User: The target is fucose-binding lectin II (PA-IIL), a sugar-binding protein from Pseudomonadota, and the binder is a 117-residue nanobody, numbered sequentially along its chain rather than by an antibody scheme.

Target sequence: MAKQGVFTLPANISFGVTAYANSQYTETLTVLVDGVSKGTFSGTGANEVSLGHKVFNSGKGAIQVTVSAHGSASDLVSTQVVLGGKANFALLASEDGGDGDYNDCVAILNWAIG

Starting nanobody: QVQLVESGGGLVQSGDSLRLSCTASGRSFKFNNMGWYRQAPGKRRELVADILGGGYILYADSVKGRFTISRDNTKDTVYLQMNSLKPEDTAVYYCNAFSFEVMEDYWGKGTQVTVSS

Backbone model:
């Protein structure tokens, strides 16, 4: 099984991260660049509650996103797509329970921006 | 080829401690992340602890405060110190490692930990 929540980006670029929650638990999404936490998104609610949008620098390009809820790491699924040969997206979803629908925390990474 | 070899599993009583180790070999690149997962019968494989290349550490809620992950990069080895073991910790424990250089995820064959009450 391929590792989920990990992405390689071009070095030294800006990328956006946008996150949403669909959970009774507080979702905490953490963005790590080159193994160092650079920011978090946190919140709770139903029906795609926005957790906000932040911009990060890719450093050397090693990007990892983790999600936790109620103090436990969430199970992740992720993929990367390129639209039109230029628009890059990394898509991530998480599940806090066993056999859920993988919508407890949803995130989109995109680059290039600016 | 890349191998991850776990050791340290066994049968113990509730309240006991065990230390797992996992050594990586057979590669020319370094792992960014190393960690431990476990799978109990009838359950999905779950993260126990993960340590990332920059030292960031994640634990599952059920082991927080009882288990400690560490790594020795000079030996390509990751450890899991398991204290205050409970019967619900009974599972096969798998070593995991990931490299951004090759974008590949590697797994050991697992070591059984059984905690009797």
């Amino acid at each position: 099984m391929a590792k989920q929540g990990v992405f390689t980006l071009p070095a030294n670029i800006s990328f956006g991260v946008t996150a949403y929650a669909n959970s009774q638990y507080t979702e905490t999404l953490t963005v790590l660049v080159d193994g160092v936490s650079k920011g978090t998104f946190s919140g709770t609610g139903a029906n795609e509650v926005s957790l906000g949008h932040k911009v990060f620098n890719s450093g050397k390009g090693a990007i990892q996103v983790t999600v936790s809820a109620h103090g436990s790491a969430s199970d992740l699924v992720s993929t990367q797509v390129v639209l039109g040969g230029k628009a890059n997206f990394a898509l991530l979803a998480s599940e806090d329970g066993g056999d859920g629908d993988y919508n407890d925390c949803v995130a989109i990474l995109n680059w290039a921006i600016g | 080829q890349v191998q991850l070899v776990e050791s340290g599993g066994g049968l113990v009583q509730s309240g006991d401690s065990l230390r797992l180790s996992c050594t990586a070999s057979g590669r020319s690149f370094k792992f960014n992340n190393m960690g431990w997962y476990r799978q109990a019968p009838g359950k999905r494989r779950e993260l126990v602890a993960d340590i990332l290349g920059g030292g960031y550490i994640l634990y599952a809620d059920s082991v927080k405060g009882r288990f400690t992950i560490s790594r020795d990069n000079t030996k390509d080895t990751v450890y899991l110190q398991m204290n205050s073991l409970k019967p619900e910790d009974t599972a096969v424990y798998y070593c995991n490692a990931f490299s951004f250089e090759v974008m590949e995820d590697y797994w050991g064959k697992g070591t059984q930990v059984t905690v009797s009450s």

Where is the site?

Reply: It spans target strand residues V6, F7, T8, T30, L32, A62, Q64, T66 and S68, and loop residues K3, D34, G35 and H70 through A73. The nanobody approaches with all three CDRs and some framework. Every structure and outcome here comes from a computer prediction, with nothing measured in an assay. Each candidate is compared with the reference, the best design so far.

User: The first candidate has N33P in CDR1 and Y56H in CDR2. N33 hydrogen-bonds to target Q64, and Y56 lies against target T30 and L32. What happens?

Reply: Computed binding goes up, and this becomes the reference. P33 rests on target K3, while H56 keeps the L32 contact. In CDR3, M103 reaches target T8 and D105 hydrogen-bonds to the backbone of K3. Proline may stiffen CDR1 helpfully, but the credit can't be divided between the swaps.

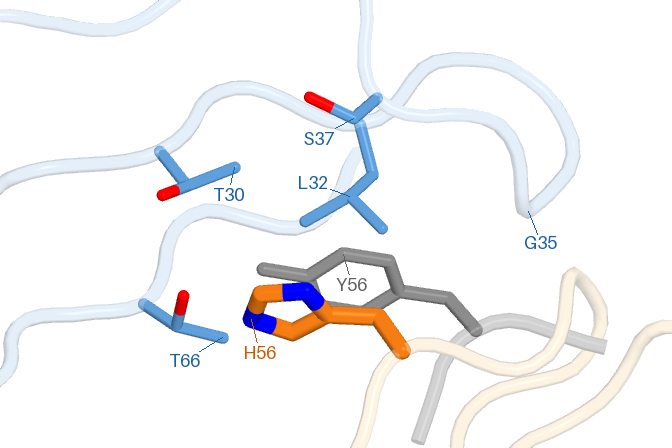
Y56H near target T30, L32 and T66, with the old side chain in gray, the new one in orange and target residues in blue. Throughout, dashed lines are the polar contacts of just the one model drawn; the discussion ignores those that don't recur across predictions.

User: F98 in CDR3 sits against target K3 and V6. What does F98S do?

Reply: It sends computed binding down sharply. S98 only grazes K3, and although new contacts form elsewhere, the binder's P33 loses K3 and its L52 loses Q64. The ring probably covers V6 and the hydrocarbon stem of the lysine, which a small polar serine cannot do.

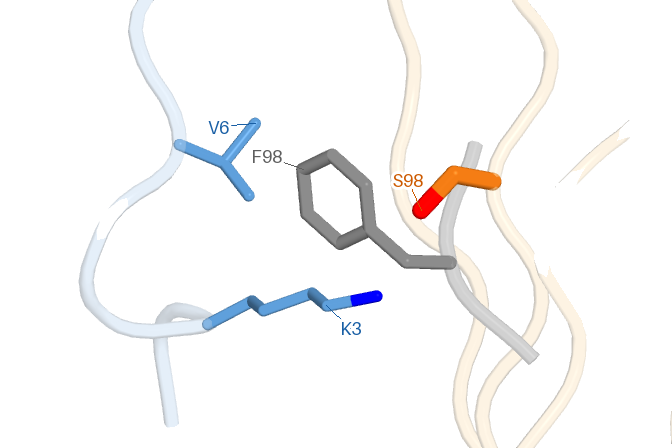
F98S beside target K3 and V6.

User: What about D105E in CDR3? The aspartate touches target K3 and hydrogen-bonds to its backbone.

Reply: Computed binding goes up, so E105 joins the reference. It still lies against K3, but the hydrogen bond is gone. A longer acidic side chain might sit more comfortably near the lysine, though the contacts don't explain the gain.

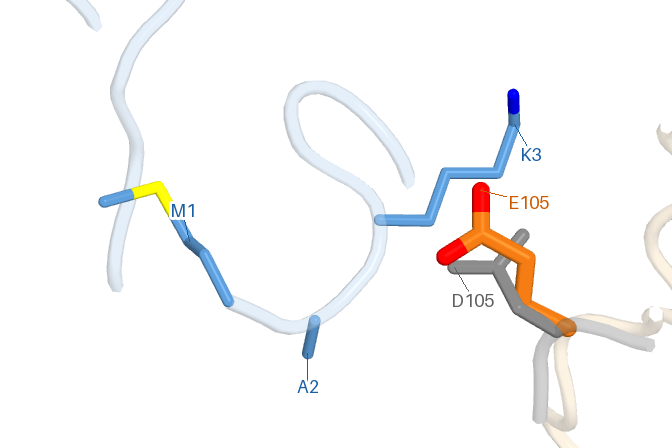
D105E with target M1, A2 and K3.

User: H56 rests on target L32, and E105 on target K3. How do H56R and E105Q fare together?

Reply: Computed binding goes down steeply, and the model can't place the nanobody reliably, so there are no new contacts to read. Adding a positive charge and removing a negative one may be unwelcome at a site containing K3, but either swap could be responsible.

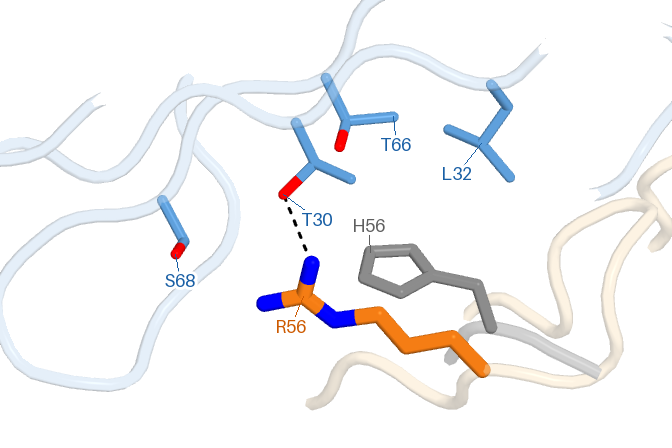
H56R with target T30, L32, T66 and S68.

User: In CDR2, G54 and Y59 make backbone-to-backbone hydrogen bonds with target G35 and A73, respectively. What comes of G54N with Y59L?

Reply: A large drop in computed binding. L59 keeps the A73 bond, while N54 merely brushes target L32, G35 and S37. Framework residue R44 gains a salt bridge to target D75, but the binder's L52 and M103 lose target Q64 and V6. The nanobody may be shifting away from useful packing, and neither swap can be singled out.

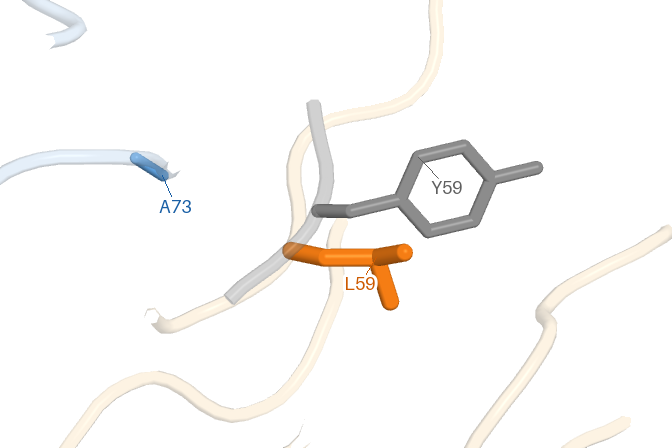
Y59L next to target A73.

User: L52 in CDR2 nestles against target L32 and Q64. What about L52E?

Reply: Computed binding goes down a long way. E52 still touches L32 and even hydrogen-bonds to Q64, but the binder loses D50's salt bridge to target K3 and M103's contact with target V6. Burying a carboxylate beside a leucine likely costs more than the new bond repays.

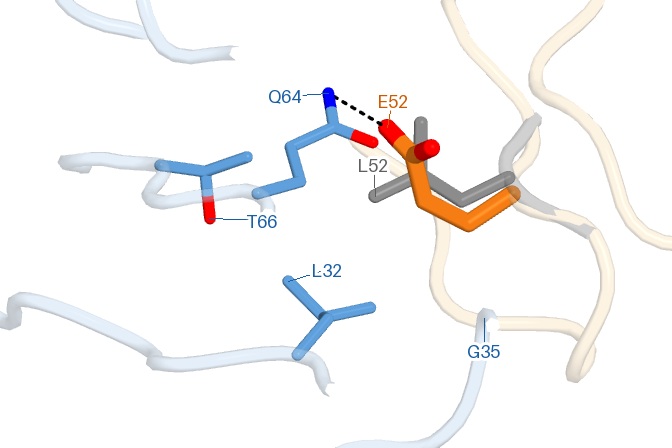
L52E among target L32, G35, Q64 and T66.

User: Suppose that leucine becomes isoleucine instead, L52I, along with F100Y in CDR3, where F100 contacts target V6, A62 and I63.

Reply: With this pair computed binding goes up, and both swaps carry forward. I52 stays on L32. Y100 lies against target G35, A62 and Q64 and hydrogen-bonds to Q64, while the binder's M103 gives up T8 and gains A62. Tyrosine plausibly adds a polar bond without sacrificing the ring, and isoleucine keeps position 52 nonpolar, though their shares are unknown.

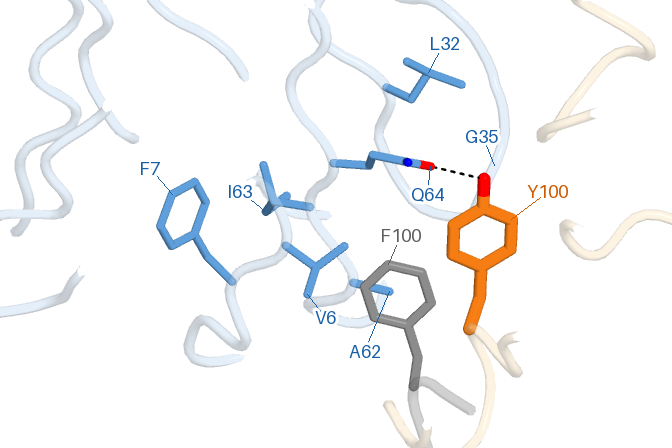
F100Y with target V6, L32, G35, A62 and Q64.

User: Y100 has those contacts, and M103 now lies over target V6, F7 and A62. What do Y100N and M103L give?

Reply: Computed binding goes down heavily, and no dependable complex emerges. Asparagine can hydrogen-bond but lacks the ring's broad surface, and branched leucine may fit worse than flexible methionine. Either could account for the loss.

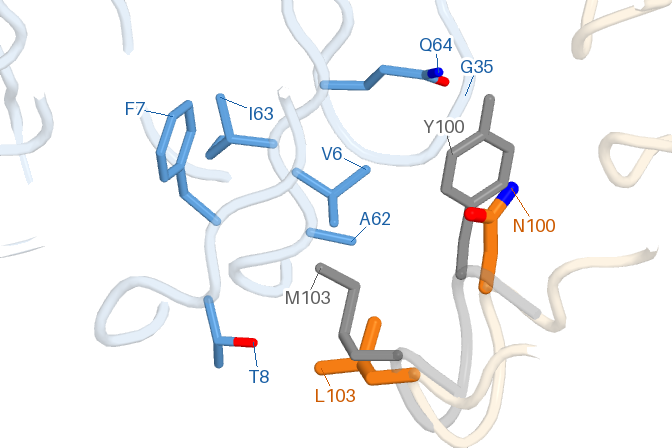
M103L and Y100N overlaid on the reference pose, near target V6, F7, A62 and Q64.

User: D50 in CDR2 now only skims target K3, while Y100 meets target G35, A62 and Q64. How about D50E with Y100A?

Reply: The result is a steep fall in computed binding, with the nanobody's position left uncertain. Alanine removes both the ring and the hydroxyl, a plausible cause, although D50E may contribute.

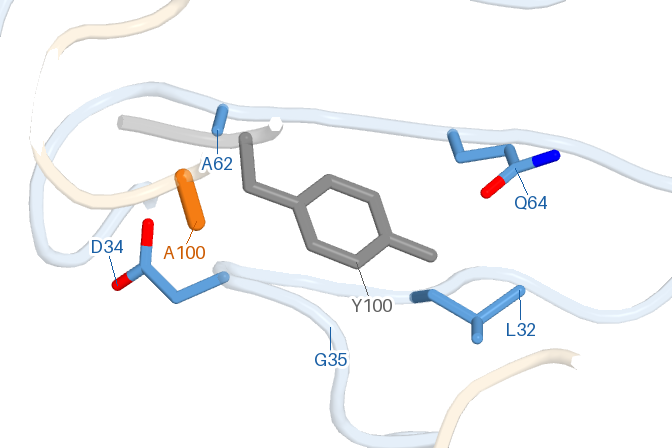
Y100A with target L32, D34, G35, A62 and Q64.

User: P33 now lightly touches target Q64, and I52 leans on target L32. What follows from P33H and I52N?

Reply: Computed binding goes down sharply, and the predicted arrangement is too doubtful to interpret. A polar residue facing L32 would fit the trouble seen with L52E, but replacing proline could also unsettle CDR1.

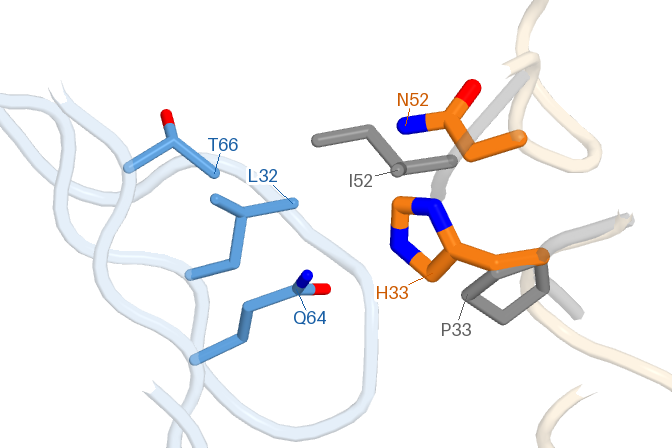
I52N and P33H laid onto the reference pose, with target L32, Q64 and T66.

User: Take D50G with Y59A. D50 has its faint contact with target K3, and Y59 its backbone bond to target A73.

Reply: This candidate loses a great deal of computed binding and has no trustworthy placement. Alanine can still form a backbone bond, so the direct contacts explain little. Trimming both side chains may remove support for CDR2.

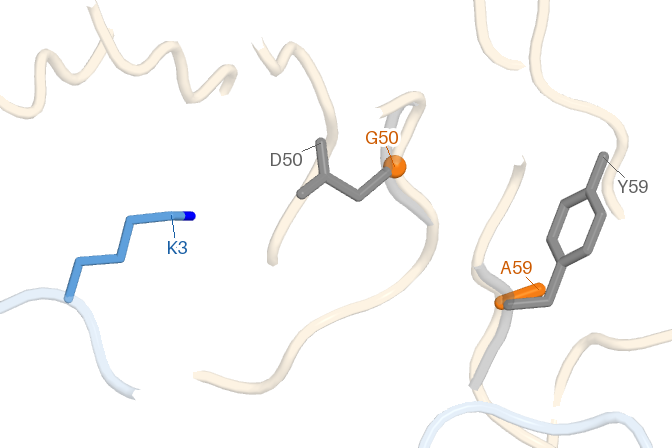
Y59A and D50G overlaid on the reference pose, with target K3.

User: What about G54E with Y59Q? The old residues make those backbone bonds to target G35 and A73.

Reply: Computed binding goes up, making this the new reference. Q59 keeps the A73 bond, while E54 has no lasting contact with the target. The binder's I52 gains target G35 and its H56 settles onto T30 and L32, although framework contacts with target H70, G71 and Y102 are lost. CDR2 may be seating better. Since G54N with Y59L fares so differently, the particular replacements seem to matter, but neither is isolated.

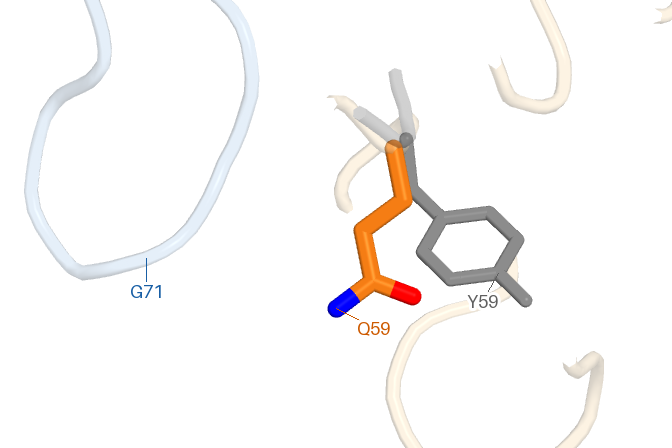
Y59Q near target G71.

User: In this reference, P33 rests on target K3 and E105 just grazes it. How do P33Y and E105W do?

Reply: Down goes computed binding, by a wide margin, and the model finds no convincing complex. The large rings may crowd the area around K3, or the loss of the proline or the negative charge may matter.

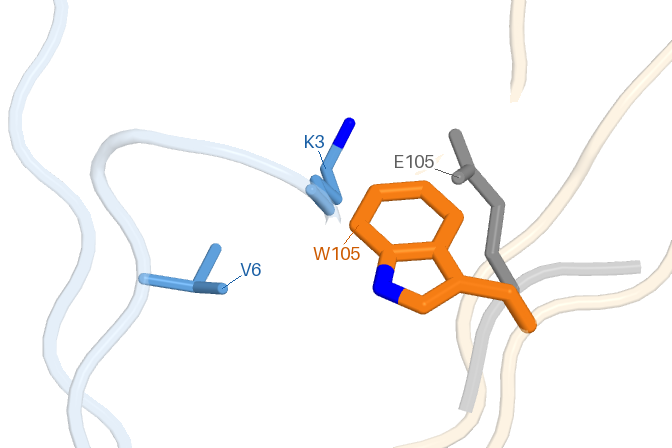
E105W laid onto the reference pose, beside target K3 and V6.

User: F98 covers target K3 and V6, and Y100 touches target G35, A62 and Q64. What is the effect of F98R with Y100H?

Reply: Computed binding goes down greatly, without a reliable structure to inspect. Arginine would bring positive charge next to K3, and histidine offers less surface and reach than tyrosine. Both are plausible penalties.

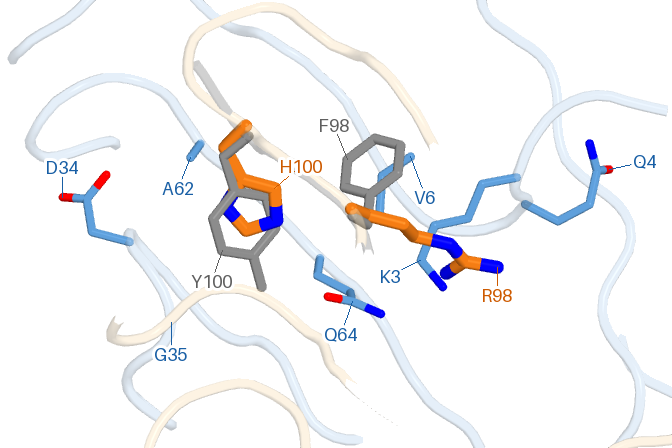
Y100H and F98R overlaid on the reference pose, near target K3, V6, G35, A62 and Q64.

User: F31 in CDR1 brushes target D34 and G35. What does F31N change?

Reply: Computed binding stays about level, and the reference keeps F31. N31 makes the same light contacts, suggesting that this position lies at the rim, where a ring adds little.

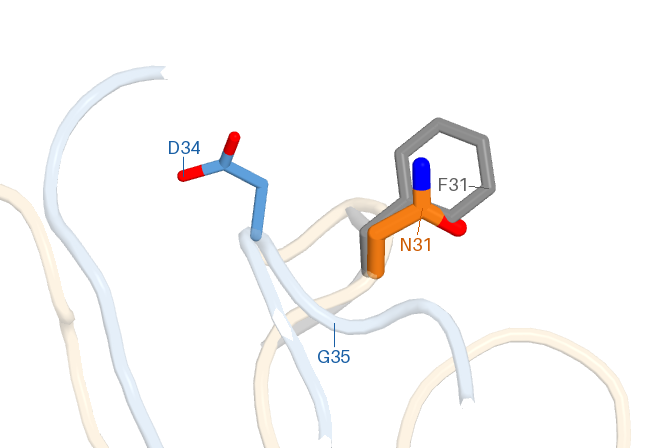
F31N beside target D34 and G35.

User: P33 contacts target K3, and I52 contacts target L32 and G35. What about P33V with I52V?

Reply: Computed binding goes down substantially. V33 keeps K3, and V52 keeps L32 while trading G35 for Q64. The binder's E105 moves closer to K3, but its M103 loses target F7. Nonpolar character alone seems insufficient: proline's rigidity, isoleucine's extra carbon or both may matter.

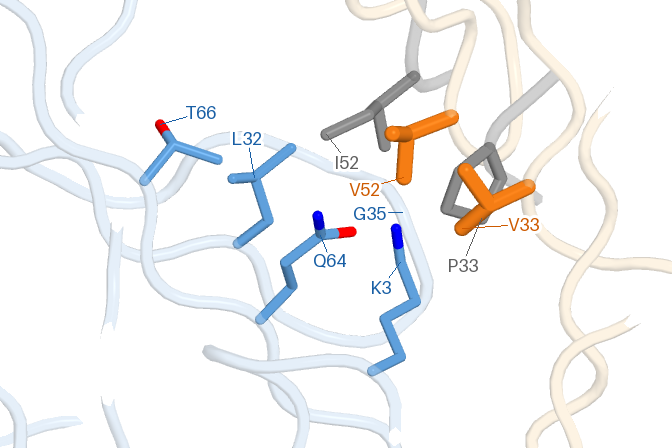
I52V and P33V with target K3, L32, G35, Q64 and T66.

User: Which design comes out best overall?

Reply: The one carrying N33P, L52I, G54E, Y56H, Y59Q, F100Y and D105E. Its computed binding is far above the starting design's, and its interface is predicted with confidence.

Final nanobody: QVQLVESGGGLVQSGDSLRLSCTASGRSFKFNPMGWYRQAPGKRRELVADIIGEGHILQADSVKGRFTISRDNTKDTVYLQMNSLKPEDTAVYYCNAFSYEVMEEYWGKGTQVTVSS

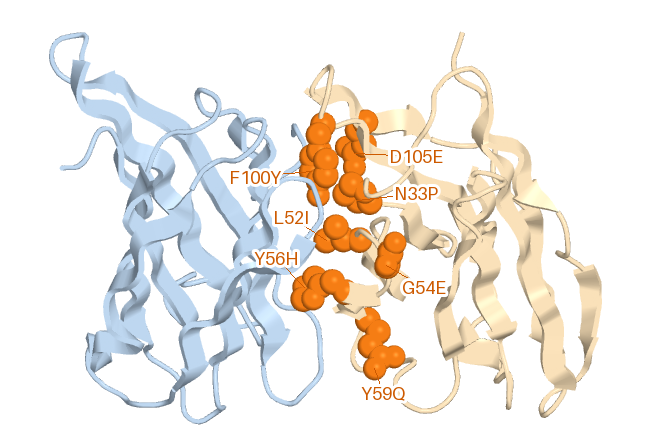
The whole final complex, with the target in pale blue, the binder in pale orange and side chains that differ from the start as orange spheres.

User: So what does this target want from a binder?

Reply: The predictions favor nonpolar packing edged with hydrogen bonds. In CDR3, that means an aromatic F98 over target K3 and V6, Y100 against G35 and A62 with a bond to Q64, and M103 over V6 and F7. In CDR2, I52 covers target L32 and G35, H56 lies on T30 and L32 and bonds to T66, and L58 touches T66 and A73. The binder's Q59 backbone, D61 and K64 hold the target loop from H70 to A73. Near target K3, the predictions favor proline at binder position 33 and glutamate over aspartate at 105, while position 31 appears tolerant.

The clearest things to avoid are a small polar residue at 98 and a negative charge at 52, as each alone sharply lowers computed binding. Paired swaps also caution, less conclusively, against shrinking Y100 or I52, replacing P33 or D50, and adding bulk or positive charge near target K3.